Target, a dATP/dGTP diphosphohydrolase N-terminal domain-containing protein from a marine sediment metagenome: MTKIENLFDKAMSGKGHRPVTNQEKIIEEILAEREYQDHKWGGPEHDDTHSNHDWGVYIIKHLGKAFAKPLEFRTQMIKVAALAVAAAEWHDRGQRK

Starting design, a 94-residue minibinder: SEEEAERIQAAQMSVVINLLIPVFESAMKEMEITPEMLPHIKRARELIAKYRQLKKDGKDTAKRLIGLSDALTKALSKIRKIHNGENPDNEEDQ

Here is the predicted structure of the unmutated complex.
């Protein structure tokens, strides 16, 4: 069983196409959440109204939702990750003048 | 067990509130405060005082802390909206 499965996996990876990993699926969901955020609230123009305290409040808010509603834990962690990406983007813009 | 899960959730929510307090206090020191903000600042301080009293009295159940966390983040969101010239009554914000 495992020998045959290993050969199949190797053949598929060697053809320039491979199964998307769970991490890759999660990264895609984070990027989709980022796109949703920009569409809903206006992207950099909106995000540039934030202080570092504001980013902290929203990240902590979604962490709190994840703890308050365990069935939403995964969804809320995707939102936390997307907020962290947005905060990093915001920081980089502020450094460039 | 349900009792253990409740205790863990209460501890988790305490961490959330403990993180919000210094963020709020630091923001108040750095932000230009306007009269429109004052009711929401007062509300946030009342919620923090309530949190501390619940912990002191041993009444900090998960349900109570979830409610306090939600109310505190709403108060902080209203302060941000006022600071940025947005409508504080719009509940959606990020």
């Amino acid at each position: 069983m495992t020998k045959i499965e290993n050969l199949f996996d190797k053949a598929m990876s060697g053809k320039g196409h491979r199964p998307v990993t769970n991490q890759e699926k999660i990264i895609e969901e984070i990027l989709a959440e980022r796109e949703y955020q920009d569409h809903k609230w206006g992207g950099p123009e909106h995000d540039d109204t934030h202080s570092n305290h504001d980013w902290g409040v929203y990240i902590i808010k979604h962490l709190g939702k994840a703890f308050a509603k365990p069935l939403e834990f995964r969804t809320q962690m995707i939102k936390v990750a997307a907020l962290a990406v947005a905060a990093a983007e915001w920081h980089d813009r502020g450094q460039r003048k | 067990s349900e009792e253990e899960a409740e205790r863990i959730q209460a501890a988790q929510m305490s961490v959330v509130i403990n993180l919000l307090i210094p963020v709020f206090e630091s923001a108040m020191k750095e932000m230009e405060i306007t009269p429109e903000m004052l009711p929401h600042i007062k509300r946030a301080r009342e919620l923090i005082a309530k949190y501390r009293q619940l912990k002191k009295d041993g009444k900090d159940t998960a349900k109570r802390l979830i409610g306090l966390s939600d109310a505190l983040t709403k108060a902080l969101s209203k302060i941000r909206k006022i600071h940025n010239g947005e409508n504080p009554d719009n509940e959606e914000d990020q």

The site is mostly helical. Binder helix 1 lies along the target's His53, Ile60, Gly64, Phe67 and Ala68, while helix 3 covers a strip that includes target Asp54, Val57, Tyr58 and Lys61. The binder's C-terminal tail reaches the region around target Lys40, Trp41 and His62.

All structures and binding changes here are computed by a model, not measured. Each round makes one swap in the parent, the best design so far.

## Round 1: p.Asp93Met

In the binder's tail, Asp93 rests against target Tyr58 and hydrogen-bonds to it. How would you describe the impact of p.Asp93Met on binding?

Prediction: Negative, most likely, so the parent stays. Met93 lies against target Trp41 and His46 instead. That packing apparently fails to make up for the lost hydrogen bond and charge.

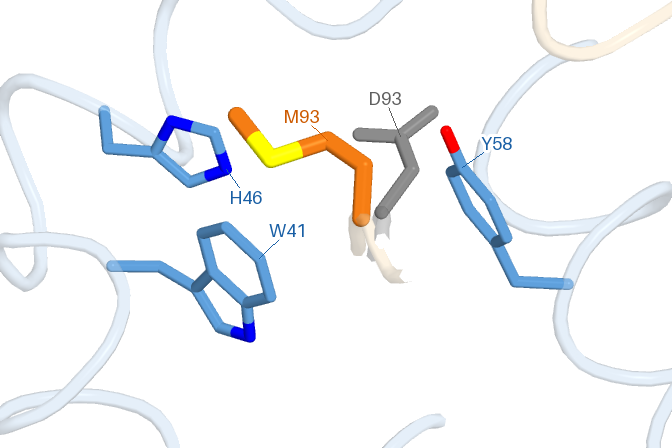
The p.Asp93Met swap, with the old side chain gray, the new one orange, and target Trp41, His46 and Tyr58 blue. Here and below, any dashes link polar atoms that lie close in one sampled model; only those that persist from model to model count as bonds in the text.

## Round 2: p.Thr73Gly

Thr73, in binder helix 3, touches target Lys61. How does p.Thr73Gly fare compared with the parent?

Prediction: It fares worse and is dropped. Gly73 has no lasting contact with the target, and glycine's flexibility may also weaken the helix.

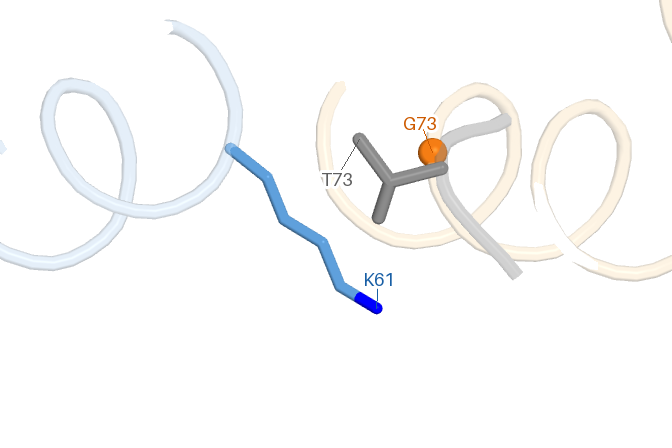
The p.Thr73Gly swap beside target Lys61.

## Round 3: p.Glu92Asp

The tail's Glu92 forms a salt bridge with target Lys40. Does p.Glu92Asp give better affinity than the parent has?

Prediction: No, modelled affinity is about equal, and Glu92 stays. The shorter Asp92 loses the bridge and only grazes target Trp41. The bridge itself may be dispensable while the negative charge remains.

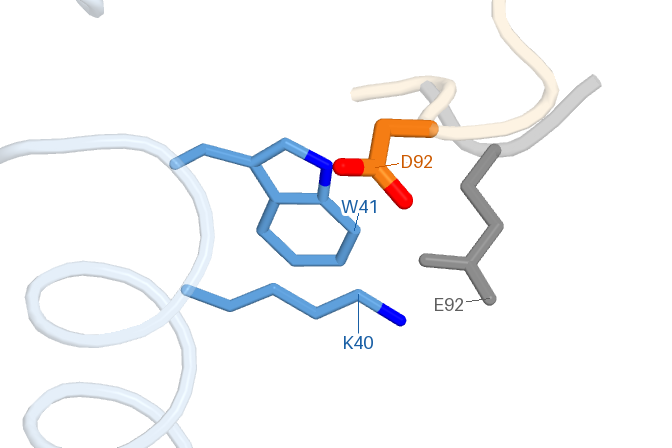
The p.Glu92Asp swap with target Lys40 and Trp41.

## Round 4: p.Leu76Met

Leu76, in binder helix 3, sits against target Val57. Would ordering p.Leu76Met give you a better binder?

Prediction: No, an equivalent binder is expected, so Leu76 stays. Met76 also meets Val57, suggesting that either of these similarly sized hydrophobic side chains can cover it.

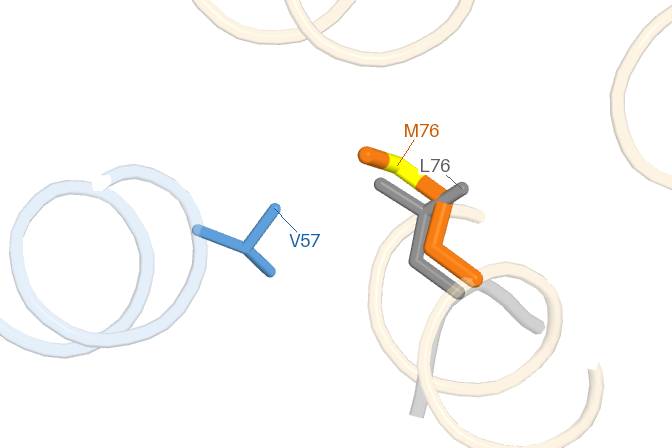
The p.Leu76Met swap beside target Val57.

## Round 5: p.Ile66Phe

Ile66, in binder helix 3, contacts target Ala68. Any binding penalty from p.Ile66Phe?

Prediction: Yes, a computed penalty, and the swap is dropped. Phe66 touches target Lys65 as well as Ala68, binder Thr73 reaches target Val57, and binder Ser77 hydrogen-bonds to target Tyr58. These gains do not explain the result; perhaps the ring is too bulky here.

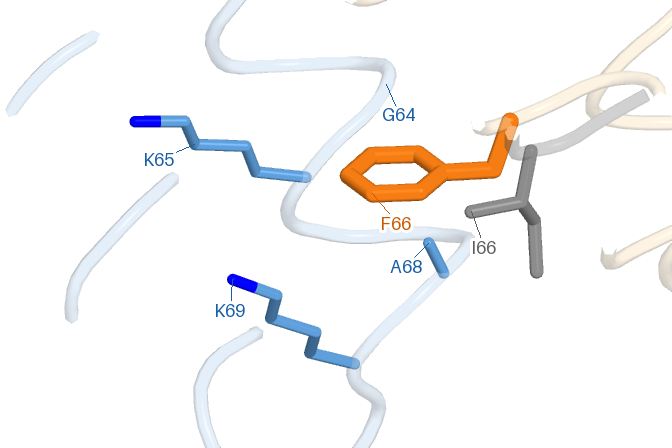
The p.Ile66Phe swap among target Gly64, Lys65, Ala68 and Lys69.

## Round 6: p.Gln12Tyr

Gln12, in binder helix 1, lies against target Phe67. What impact does p.Gln12Tyr have on binding?

Prediction: Strongly negative, most likely, so Gln12 stays. Tyr12 still meets Phe67, and binder Ser77 gains a hydrogen bond to target Tyr58. However, binder Ser26 and Asp93 lose their packing against target His53 and Tyr58, respectively. The larger side chain may shift how the whole binder sits.

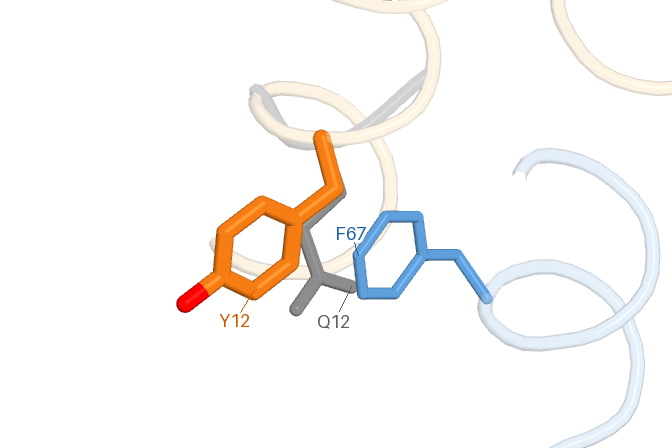
The p.Gln12Tyr swap beside target Phe67.

## Round 7: p.Glu92Gln

The parent's Glu92 pairs with target Lys40. How does p.Glu92Gln fare against the target?

Prediction: It fares worse than the parent and is set aside. Gln92 rests on target Trp41 with no salt bridge. Aspartate loses that bridge at no apparent cost, so the missing negative charge is the likelier cause.

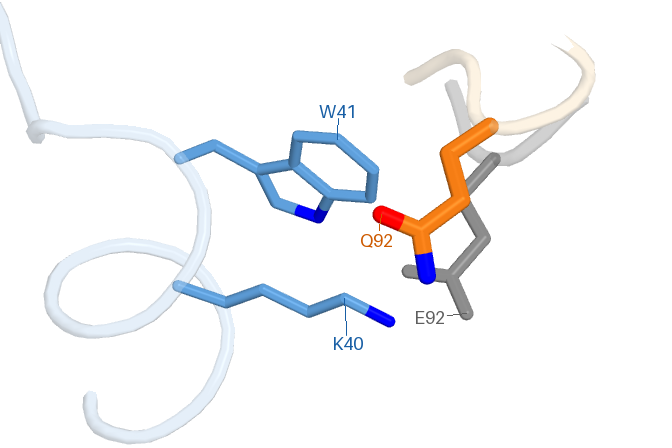
The p.Glu92Gln swap with target Lys40 and Trp41.

## Round 8: p.Glu92Val

The starting point is again binder Glu92, bridged to target Lys40. Does p.Glu92Val improve on the parent's affinity?

Prediction: No, predicted affinity is far poorer, and Glu92 stays. Val92 touches target Trp41, but binder Asp93 loses its packing against target Tyr58, and binder Gln94 its hydrogen bond to target His62. Beyond removing the charge, this branched, nonpolar residue probably unsettles the tail.

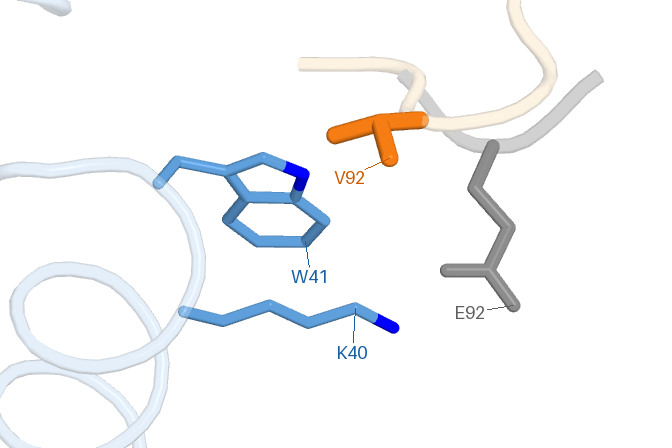
The p.Glu92Val swap with target Lys40 and Trp41.

## Round 9: p.Gln9Glu

Gln9, in binder helix 1, hydrogen-bonds to the backbone of target Phe67 and Ala68. Would ordering p.Gln9Glu get you a better binder?

Prediction: No, a much worse binder is expected, so Gln9 stays. Glu9 only brushes those residues, although binder Arg80 gains a salt bridge with target Asp54. Glutamine's amide can donate hydrogen bonds to backbone carbonyls and charged glutamate cannot, which probably explains the drop.

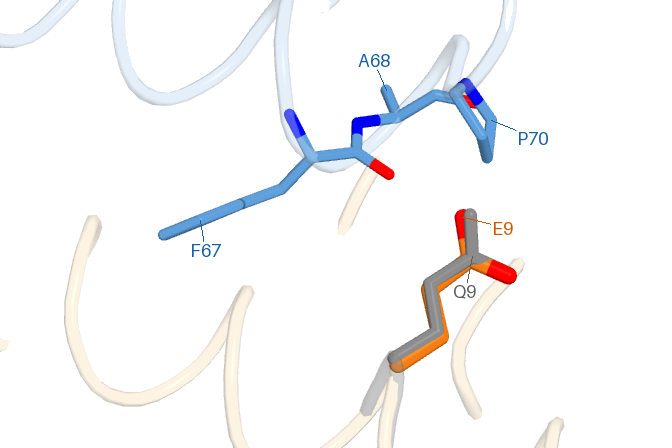
The p.Gln9Glu swap near target Phe67, Ala68 and Pro70.

## Round 10: p.Gln94Pro

The binder's terminal Gln94 touches target Trp41, Tyr58 and Leu83. It hydrogen-bonds to target His62 and, through its backbone, to target His46 and His50. Any binding penalty from p.Gln94Pro?

Prediction: None; it is a computed bonus, and this design becomes the parent. Pro94 keeps the Trp41 and Tyr58 contacts, and its backbone now bonds to target Lys61 and His62. Binder Asp93 loses its hydrogen bond to Tyr58. Proline's rigid ring may settle the tail against the two aromatic side chains.

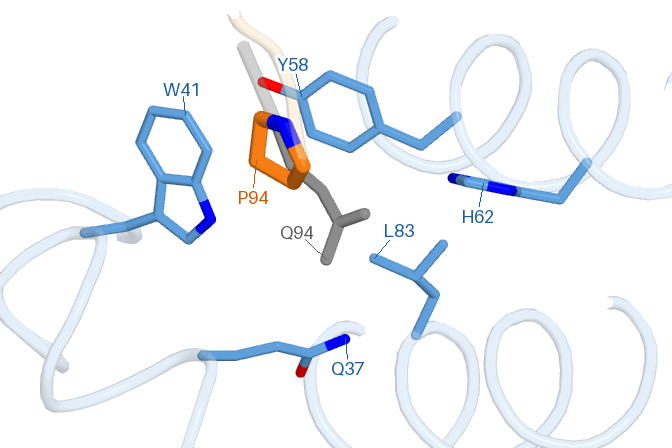
The p.Gln94Pro swap among target Gln37, Trp41, Tyr58, His62 and Leu83.

## Round 11: p.Ala27Phe

Ala27, in binder helix 1, touches target His53. How would you describe the effect of p.Ala27Phe on binding?

Prediction: Negative, most likely, so Ala27 stays. Phe27 reaches target His53 and Val57, and new polar links form to target His53 and Asp54. Yet binder Met13, Val23 and Leu76 lose contact with target Gly64, His53 and Val57, respectively. The ring seems to displace existing packing.

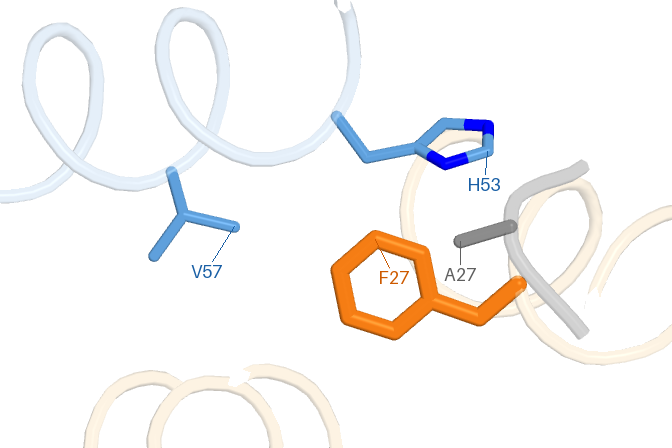
The p.Ala27Phe swap with target His53 and Val57.

## Round 12: p.Leu20Tyr

Leu20, in binder helix 1, rests on target Ile60. How does p.Leu20Tyr fare compared with the parent?

Prediction: It fares better and becomes the new parent. Tyr20 spans target Val57 and Ile60, though binder Met13 leaves target Gly64. A flat ring probably covers this hydrophobic patch better than leucine does.

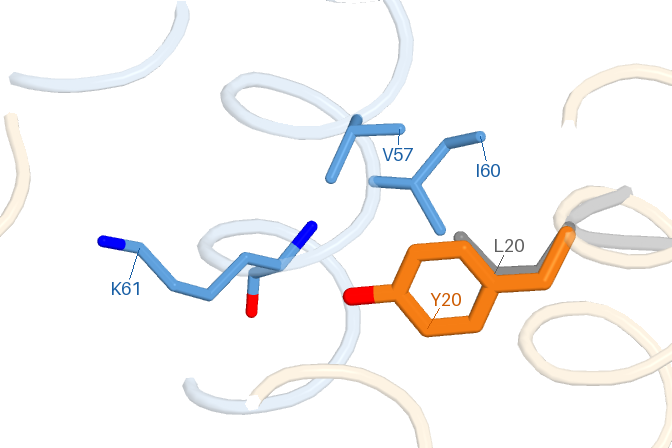
The p.Leu20Tyr swap near target Val57, Ile60 and Lys61.

## Round 13: p.His83Lys

His83, in binder helix 3, makes no consistent contact with the target. Does p.His83Lys give better affinity than the parent has?

Prediction: Yes, modelled affinity is better, and the swap is carried forward. Lys83 forms a salt bridge with target Asp54. Binder Glu86 gains a hydrogen bond to target His46, while binder Val16 loses touch with target Leu63. Lysine's reach and positive charge likely put an idle position to work.

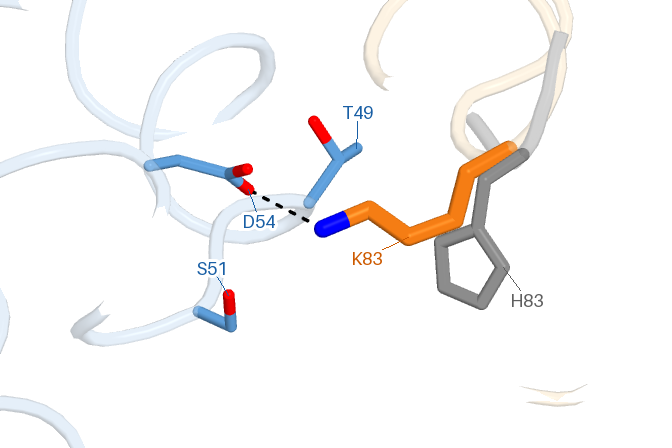
The p.His83Lys swap near target Thr49, Ser51 and Asp54.

## Round 14: p.Leu19Gly

Leu19, in binder helix 1, leans on target Ile60. Would ordering p.Leu19Gly give you a better binder?

Prediction: No, an equivalent one is expected, and Leu19 stays. Gly19 hardly reaches Ile60. The leucine contact seems to contribute little, perhaps because binder Tyr20 also covers that residue.

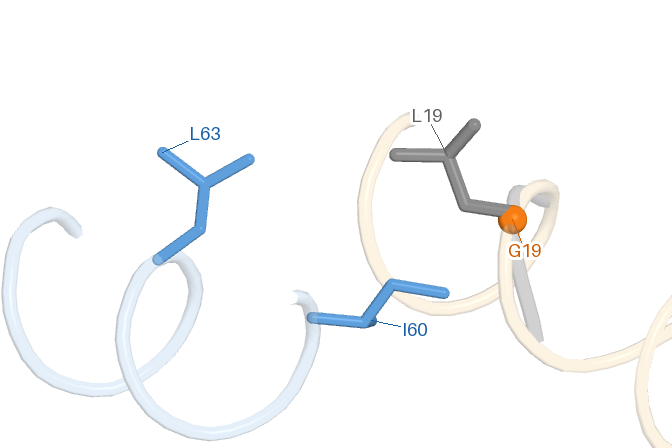
The p.Leu19Gly swap with target Ile60 and Leu63.

## Round 15: p.Tyr20His

The parent's Tyr20 covers target Val57 and Ile60. Any binding penalty from p.Tyr20His?

Prediction: None is computed, and no bonus either, so Tyr20 stays. His20 retains only the Ile60 contact. Tyrosine's advantage over leucine may therefore come from having a ring against Ile60 more than from reaching Val57.

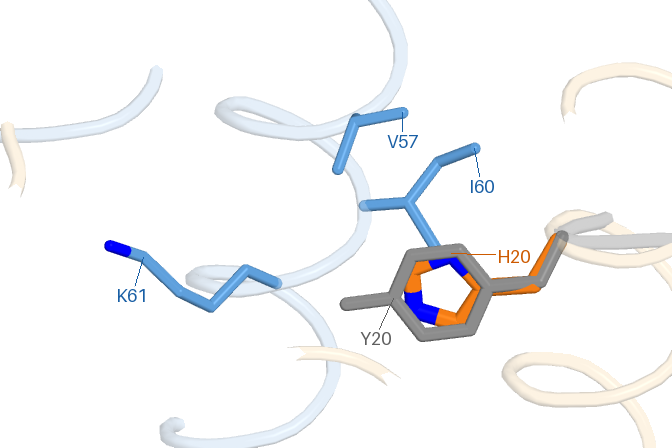
The p.Tyr20His swap near target Val57, Ile60 and Lys61.

## Round 16: p.Gln12Trp

Binder Gln12 still sits against target Phe67. What is the impact of p.Gln12Trp on binding?

Prediction: Negative, most likely, and the parent stands. Trp12 contacts Phe67, but binder Val16 trades that residue for target Leu63. As with tyrosine, a large ring here appears to disturb packing elsewhere.

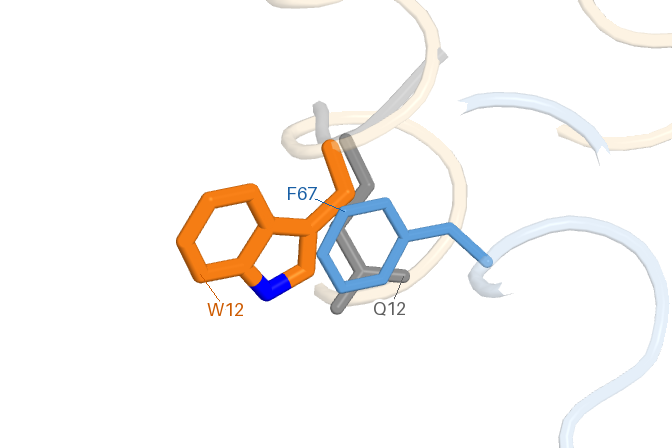
The p.Gln12Trp swap beside target Phe67.

## Round 17: p.Val16Leu

Val16, in binder helix 1, fits against target Gly64 and Phe67. How does p.Val16Leu fare relative to the parent?

Prediction: It fares worse and is dropped. Leu16 keeps both contacts and adds target Ile60 and Leu63, but binder Met13 loses target Phe67 and Ala68. The longer side chain probably crowds out its neighbour one helical turn away.

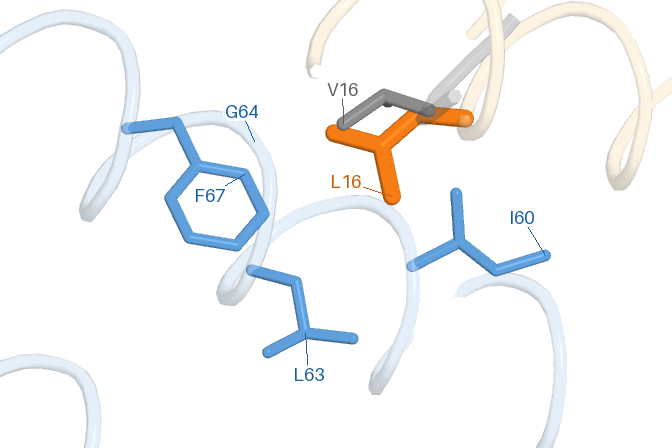
The p.Val16Leu swap among target Ile60, Leu63, Gly64 and Phe67.

## The resulting design and what the target wants

The best design overall: SEEEAERIQAAQMSVVINLYIPVFESAMKEMEITPEMLPHIKRARELIAKYRQLKKDGKDTAKRLIGLSDALTKALSKIRKIKNGENPDNEEDP

It carries p.Leu20Tyr + p.His83Lys + p.Gln94Pro and is predicted to bind far better than the starting design, with a confidently modelled interface.

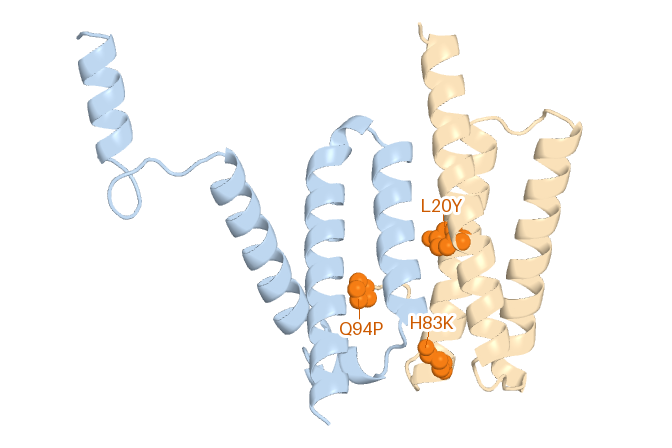
The whole final complex, with the target pale blue, the binder pale orange, and side chains that differ from the start as orange spheres.

On binder helix 1, the predictions favor a hydrogen-bond donor, glutamine, at position 9 for the backbone of target Phe67 and Ala68. They also favor a ring, tyrosine or histidine, at position 20 over target Ile60. Binder Gln12, Val16 and Ala27 are preferred to the larger replacements tried, while position 19 tolerates losing its side chain.

On helix 3, they favor lysine at 83 opposite target Asp54, leucine or methionine at 76 against target Val57, and keeping binder Ile66 and Thr73. In the tail, they favor an acidic residue at 92, aspartate over methionine at 93, and proline at 94 against target Trp41 and Tyr58.

The predictions argue against glutamate at binder position 9, glycine at 73, a neutral residue at 92, and extra bulk at 12, 16, 27 or 66. At those last four positions, larger side chains bring new contacts yet lower the predicted binding, often while displacing packing elsewhere.